The target was a cellulose binding domain-containing protein from Micromonosporaceae: MALPASAAAAGCSVNYAVSSQWQGGFGANVTITNLGDPLTSWTLTWSFGAGQTVTQAWNTTLTQSGAAVTARNVSYNGNIPTNGSTSFGFNGSWTSSNPVPTNFAVNG

The starting design was a 94-residue minibinder: SSYIARALARFSAAAQRIFFGHQAGNRRNAARKLRRAGIDVDPDDVTFEDLLEVYGEDTVREMVKNDLDQNPDLFKKGVSEEEFLRMKRDFFDQ

Here is the predicted structure of the unmutated complex.
């Protein structure tokens, strides 16, 4: 089981948790907690460390280019008040290992 | 209820994972919004009516539409927005 990762990024805390894992696949839940001024939109980026891919996502519009992942808010979850949170999730694939990303950035 | 069990049989395994993950996320997000409004509720106790109170019917329908639009190949033929919404209601109210 991969450990959840928490990171501070541009006044936010990010919790990345692998919620389930099976042969070649996994599910993850990602929570953005806003520690700064209220946000009206969010973009979260990270890079996978071992060739993982995103296969499906919910509560986000997600794109991936190589190892780089960009997750953006959708119409109903872009507003995060100070000390508020929002979550999204995804399923992904893995081959040899599924390390937790370490380079989260949040850009409002 | 037996409705959600029969309905889920129409989904691929991947679609079921999306459905369950999305609903669990909706519960956590709704619980957070309720707590900020002074209503202390466990995510597991969030009802569909709570979800409607937090987001409104139009937004809840948009959540359903986004799921179906973003995952067209995962759902078995014949899953409508209304059927998916009913599944969501049944999931919350179990």
């Amino acid at each position: 089981m991969a450990l959840p990762a928490s990171a501070a990024a541009a006044g936010c805390s990010v919790n990345y948790a692998v919620s389930s894992q099976w042969q070649g696949g996994f599910g993850a839940n990602v929570t953005i907690t806003n520690l700064g001024d209220p946000l009206t939109s969010w973009t979260l980026t990270w890079s996978f460390g071992a060739g993982q891919t995103v296969t499906q996502a919910w509560n986000t519009t997600l794109t991936q280019s190589g190892a780089a992942v960009t997750a953006r808010n959708v119409s109903y979850n872009g507003n995060i008040p100070t000390n508020g949170s929002t979550s999204f999730g995804f399923n992904g694939s893995w081959t040899s290992s599924n390390p937790v990303p370490t380079n989260f950035a949040v850009n409002g | 209820s037996s409705y959600i069990a029969r309905a889920l049989a129409r989904f691929s395994a991947a679609a079921q994972r999306i459905f369950f993950g999305h609903q669990a996320g909706n519960r956590r997000n709704a619980a957070r919004k309720l707590r900020r409004a002074g209503i202390d509720v466990d995510p597991d106790d969030v009802t569909f009516e709570d979800l409607l109170e937090v987001y409104g019917e139009d937004t809840v329908r948009e959540m359903v539409k986004n799921d179906l639009d973003q995952n067209p190949d995962l759902f078995k033929k014949g899953v409508s927005e209304e059927e998916f919404l009913r599944m969501k209601r049944d999931f919350f109210d179990q």

The site lay across target strands and loops. Binder helix 2 met Trp22, Gln56 and Trp58 and reached along to Asn29, Ser87 and Pro81, while helix 4 met Ser75 and Tyr76. All complexes were modeled, and the binding outcomes are predictions from them, not measurements. Each candidate was compared with the reference, the best design up to that point.

## Candidate 1: A14Y + N66K

Binder Ala14 in helix 2 grazed target Asn91, and Asn66 in helix 4 grazed target Val74 and Tyr76. Predicted binding was much weaker, with no reliable placement of the binder. Either larger side chain may have crowded the interface.

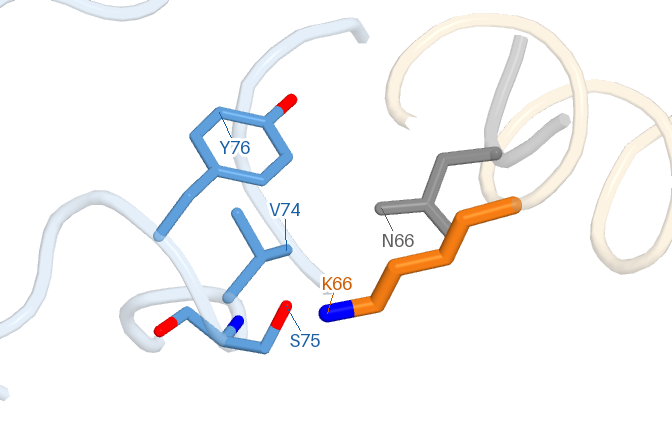
N66K overlaid on the reference pose near target Val74, Ser75 and Tyr76, with the old side chain gray, the new one orange and target residues blue. Each close-up shows one of several predicted models, with close polar atoms joined by dashes; the discussion ignores those that don't recur across predictions.

## Candidate 2: I18V

Binder Ile18 in helix 2 rested against target Gln56 and Trp58. With valine, predicted binding was much stronger, and this became the reference. Val18 kept both partners, although binder Arg32 stopped resting on target Ser85. Valine is similarly branched and nonpolar but one carbon smaller, which may have let the helix seat more comfortably.

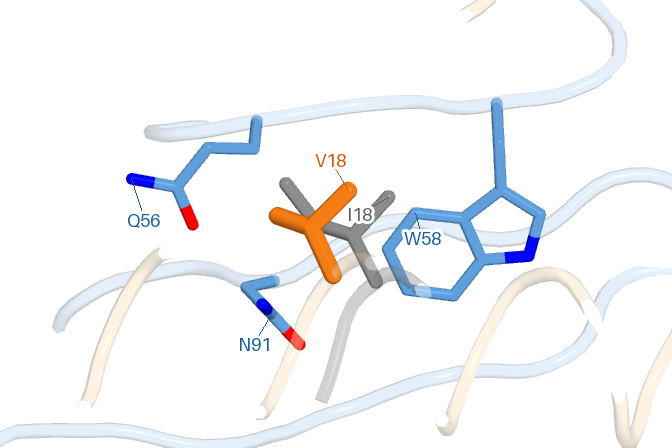
I18V with target Gln56, Trp58 and Asn91.

## Candidate 3: R17L

Binder Arg17 in helix 2 lay against target Trp22. Leucine gave weaker predicted binding. It still touched the ring, but probably could not replace arginine's long reach and the attraction of a positive charge to an aromatic face.

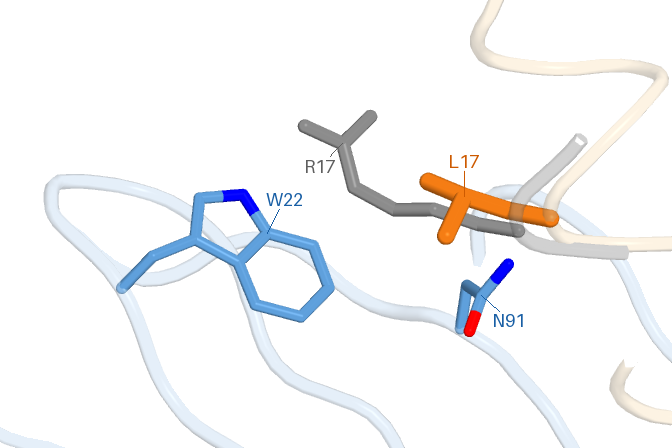
R17L with target Trp22 and Asn91.

## Candidate 4: E62Q

Binder Glu62 in helix 4 leaned on target Tyr76. Removing its charge left predicted binding much weaker. Gln62 kept that contact and hydrogen-bonded to target Ser75, but the binder shifted. Its Asn71 gained contact with target Gln56, while Arg17 left target Trp22, Val18 left Gln56, and Gly21 lost its backbone hydrogen bond to Trp58. Those helix 2 losses likely outweighed the gains.

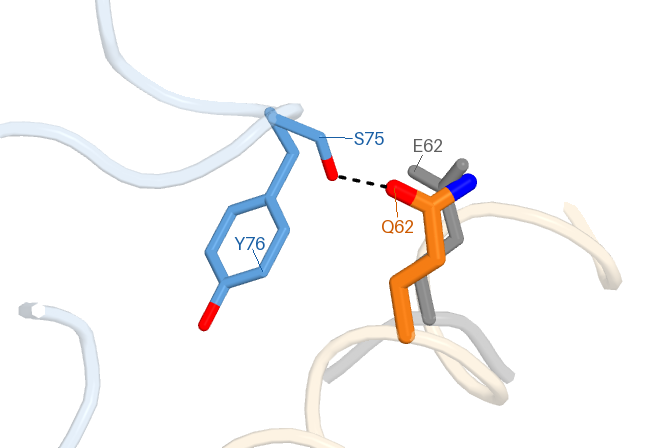
E62Q with target Ser75 and Tyr76.

## Candidate 5: N29S + N71W

Binder Asn29 in helix 2 sat against target Ser87, hydrogen-bonding to its backbone and side chain, and binder loop residue Asn71 bonded to the backbone of target Ala57. Predicted binding became much weaker, and the pose was uncertain. Serine may have been too short, or tryptophan too bulky, to preserve those bonds.

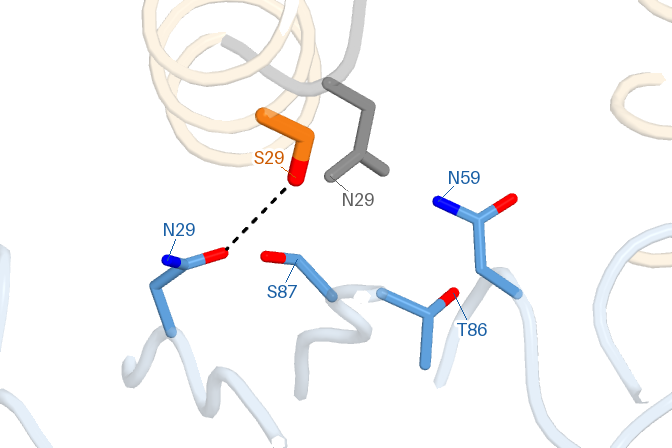
N29S in the binder, with target Asn29, Asn59, Thr86 and Ser87.

## Candidate 6: A14L + E62P

Binder Ala14 lightly touched target Gln56 and Asn91, and Glu62 lay against target Tyr76. The pair produced much weaker predicted binding and no dependable pose. Proline could have distorted helix 4, though leucine's bulk may also have mattered.

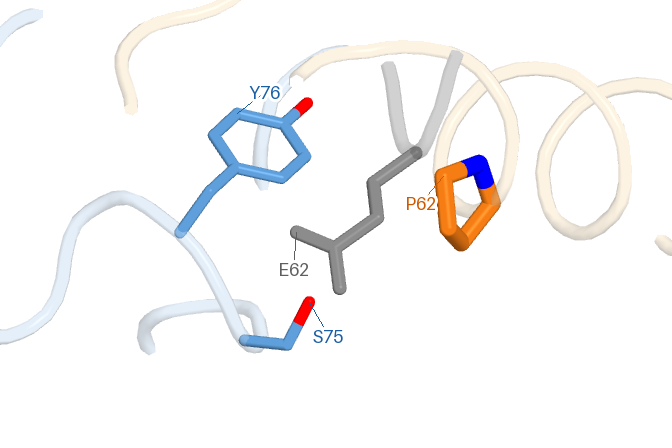
E62P overlaid on the reference pose, with target Ser75 and Tyr76.

## Candidate 7: T59M + N66E

Binder Thr59 and Asn66, both in helix 4, rested on target Tyr76. Predicted binding was much weaker, and the complex could not be modeled with confidence. Extra length at 59 or a negative charge at 66 may have upset the fit around the ring.

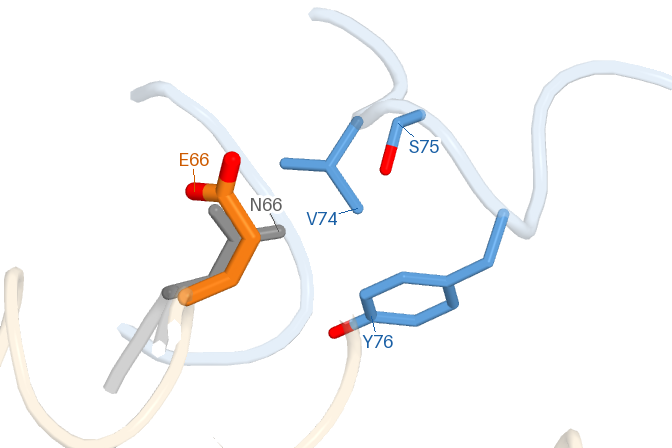
N66E with target Val74, Ser75 and Tyr76.

## Candidate 8: N66Q + D67L

In helix 4, binder Asn66 contacted target Tyr76, while Asp67 skimmed target Ala57 and Trp58. The result was much weaker predicted binding. Gln66 hydrogen-bonded to target Tyr76 and the Asn59 backbone, but Leu67 found no lasting partner.

The binder shifted, forming hydrogen bonds from its His22 backbone, Gln23 and Gln70 to target Trp58, Asn59 and the Ala57 backbone, respectively. It also lost the same Arg17, Val18 and Gly21 contacts as with E62Q, suggesting that these mattered more than added hydrogen bonds.

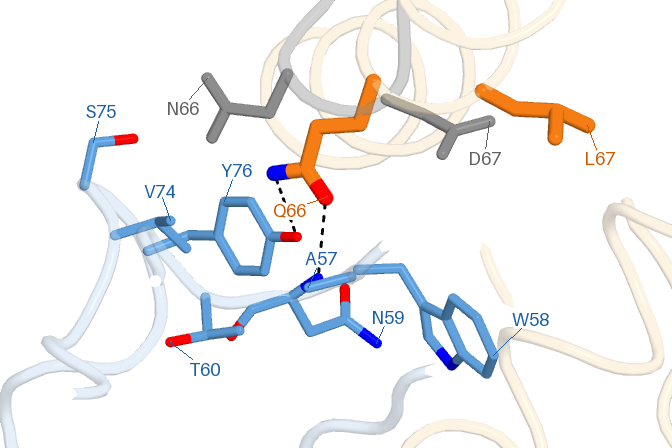
N66Q + D67L with target Ala57, Trp58, Asn59, Thr60, Val74, Ser75 and Tyr76.

## Candidate 9: R17Q

Binder Arg17, the partner of target Trp22, became glutamine. Predicted binding turned much weaker, even though Gln17 still reached the ring. Like leucine, glutamine is shorter and uncharged, so contact alone seemed insufficient.

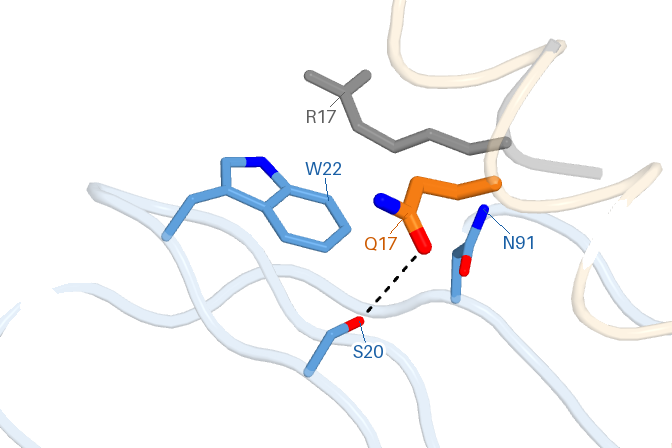
R17Q with target Ser20, Trp22 and Asn91.

## Candidate 10: N71R

Binder Asn71 hydrogen-bonded from its loop to the backbone of target Ala57. Arginine made predicted binding much weaker. Arg71 only brushed target Gln56, and binder Leu74 lost its contact with that residue. A short amide apparently suited this close approach to the target backbone better.

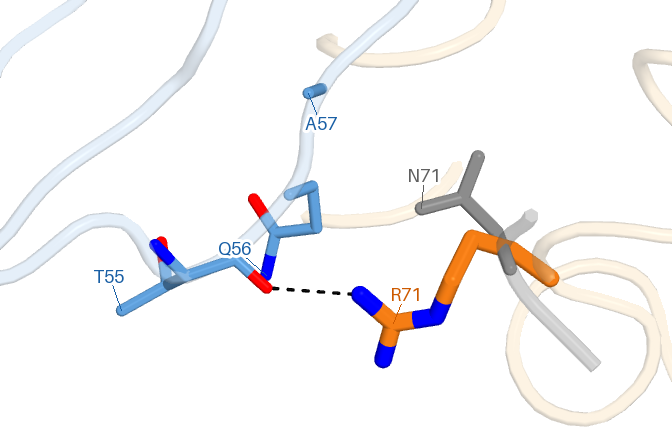
N71R with target Thr55, Gln56 and Ala57.

## Candidate 11: N26Y + T59K

Binder Asn26 in helix 2 made slight contact with target Asn59, and binder Thr59 sat on target Tyr76. Much weaker binding was predicted, without a trustworthy pose. Both replacements were larger, and either might have obstructed the fit.

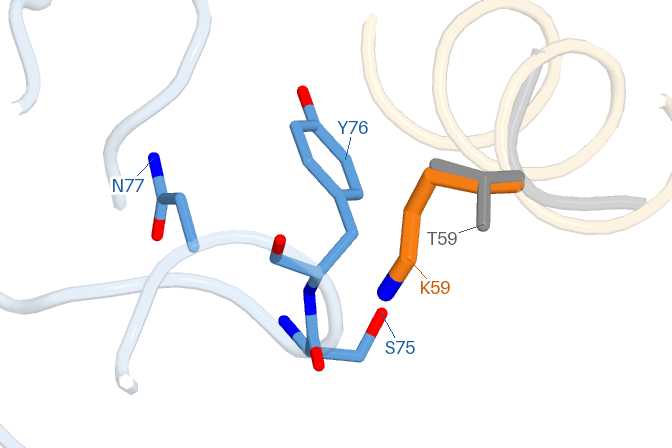
T59K overlaid on the reference pose, with target Ser75, Tyr76 and Asn77.

## Candidate 12: Q70R

Binder Gln70 in helix 4 hydrogen-bonded to the backbone of target Thr60. With arginine, predicted binding was much weaker and the binder's position unresolved. Arginine is longer and, unlike glutamine, cannot accept a side-chain hydrogen bond, so it may have been a poor match for that backbone.

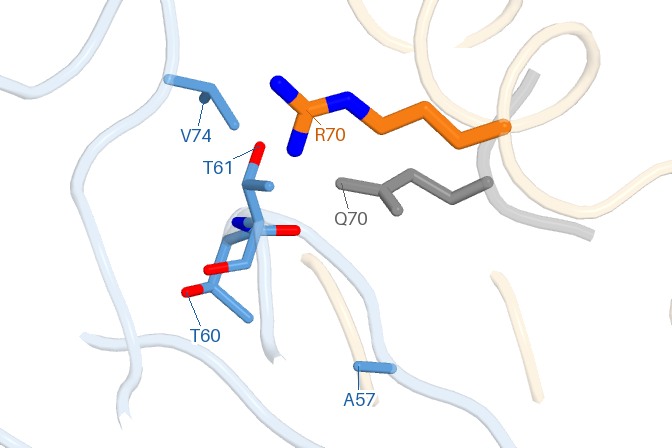
Q70R overlaid on the reference pose, with target Ala57, Thr60, Thr61 and Val74.

## Candidate 13: G21A

The backbone of binder Gly21 in helix 2 hydrogen-bonded to target Trp58. Adding a methyl group led to weaker predicted binding. Ala21 rested against Trp58 in place of that bond, suggesting that even a small side chain held the backbone away.

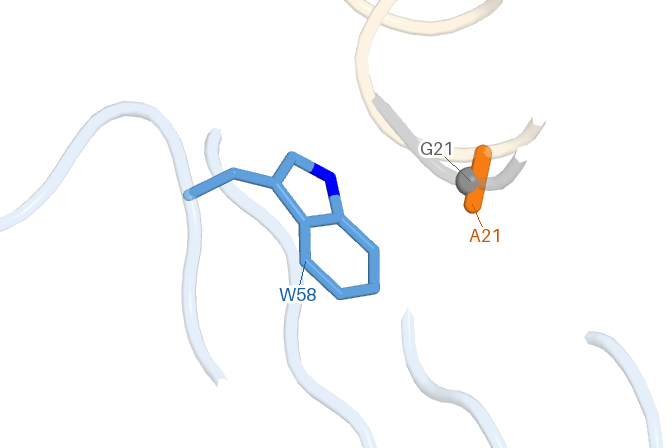
G21A with target Trp58.

## Candidate 14: A14P + H22G

Binder Ala14 grazed target Gln56 and Asn91, while His22 in helix 2 lay on target Trp58 and hydrogen-bonded to target Asn59. Predicted binding was stronger, and both changes joined I18V in the new reference. Pro14 kept the same faint contacts, and Gly22 only skimmed Trp58 and Asn59. These contacts did not explain the gain. Less crowding or an altered helix shape might have, but neither change was tried alone.

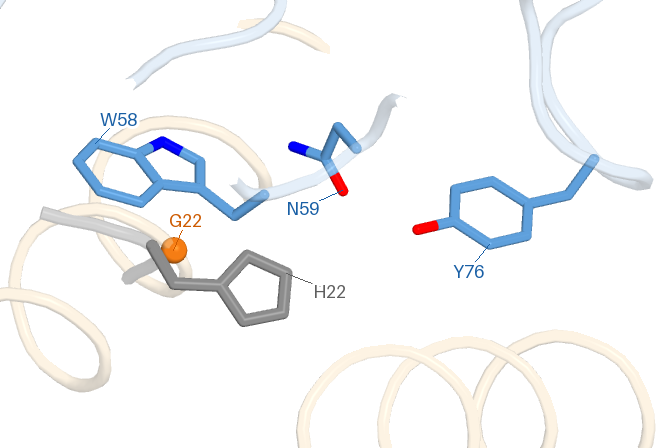
H22G with target Trp58, Asn59 and Tyr76.

## Candidate 15: T59N

Binder Thr59, lying against target Tyr76, became asparagine. Predicted binding was essentially unchanged, and the reference kept threonine. Asn59 of the binder still met the ring, although Glu62 lost a hydrogen bond to target Ser75. Another compact polar residue appeared to serve about equally well.

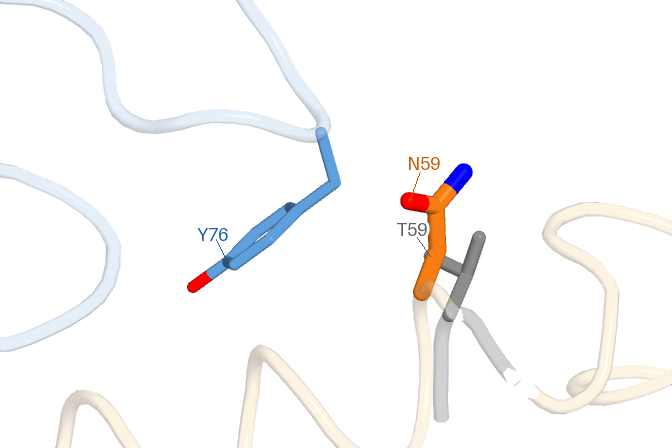
T59N with target Tyr76.

## Candidate 16: R17A

Binder Arg17 still lay on target Trp22 in the reference. Trimming it to alanine gave much weaker predicted binding. Ala17 no longer reached that ring and only grazed target Trp58 and Asn91, consistent with a need for arginine's length and perhaps its charge.

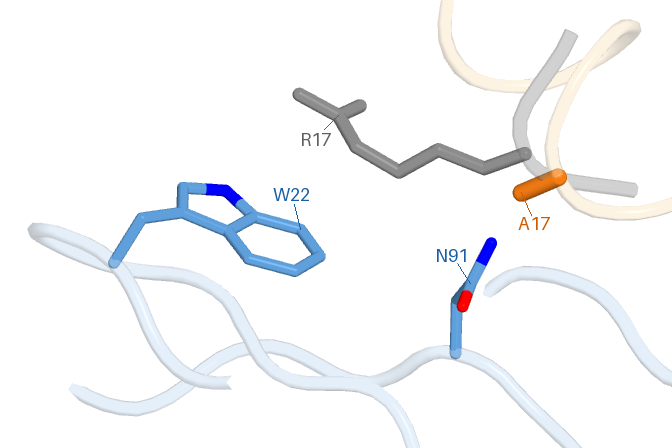
R17A with target Trp22 and Asn91.

## Candidate 17: N26G + Q70R

Binder Asn26 hydrogen-bonded to target Asn59, and Gln70 to the backbone of target Thr60. Predicted binding was much weaker, with no credible pose. Q70R alone had done similar harm to the previous reference and may have been enough here, leaving the effect of N26G unclear.

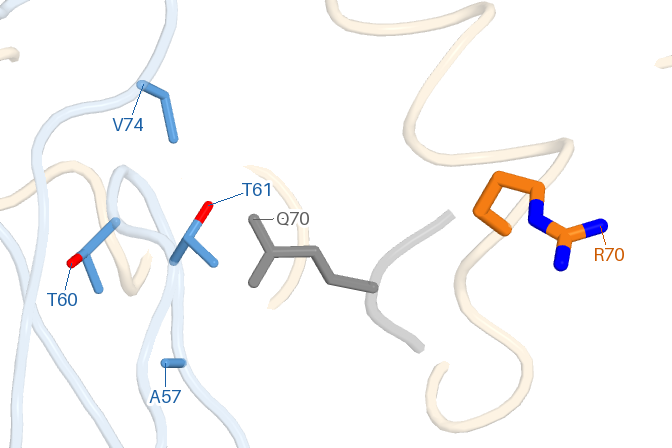
Q70R overlaid on the reference pose, with target Ala57, Thr60, Thr61 and Val74.

## Final design

The best design carried A14P + I18V + H22G: SSYIARALARFSAPAQRVFFGGQAGNRRNAARKLRRAGIDVDPDDVTFEDLLEVYGEDTVREMVKNDLDQNPDLFKKGVSEEEFLRMKRDFFDQ

Its predicted binding was much stronger than the starting design's, and its interface was modeled with confidence.

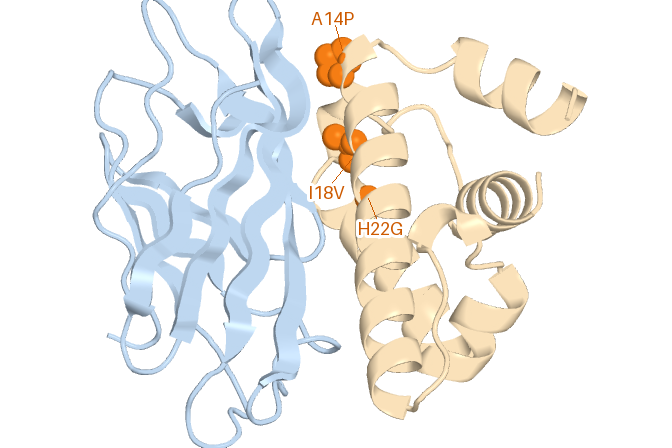
The final complex, with the target pale blue, the binder pale orange and side chains differing from the start as orange spheres.

## What the target wants

In helix 2, the predictions favored arginine at 17 against target Trp22, a compact valine at 18 against Gln56, and glycine at 21, whose backbone bonded to Trp58. Pro14 and Gly22 were favored as a pair. Binder Asn26, Arg28, Asn29, Arg32 and Arg36 supplied hydrogen bonds to target Asn59, Asn29, Ser87, Thr31 and Thr82, though none was tested alone.

In helix 4 and the following loop, the predictions favored threonine or asparagine at 59 against target Tyr76, glutamate at 62 beside Ser75, and the amides Gln70 and Asn71 near the target backbone. Nonpolar binder Met63 and Leu74 rested on target Tyr76 and Gln56 but were never varied.

The predictions argued against replacing Arg17, adding a side chain at 21, neutralizing Glu62, or placing arginine at 70 or 71. Larger residues at 14, 26, 59 and 66 were harder to judge, having been tried only in pairs. New hydrogen bonds did not compensate when helix 2 lost its contacts with target Trp22, Gln56 and Trp58.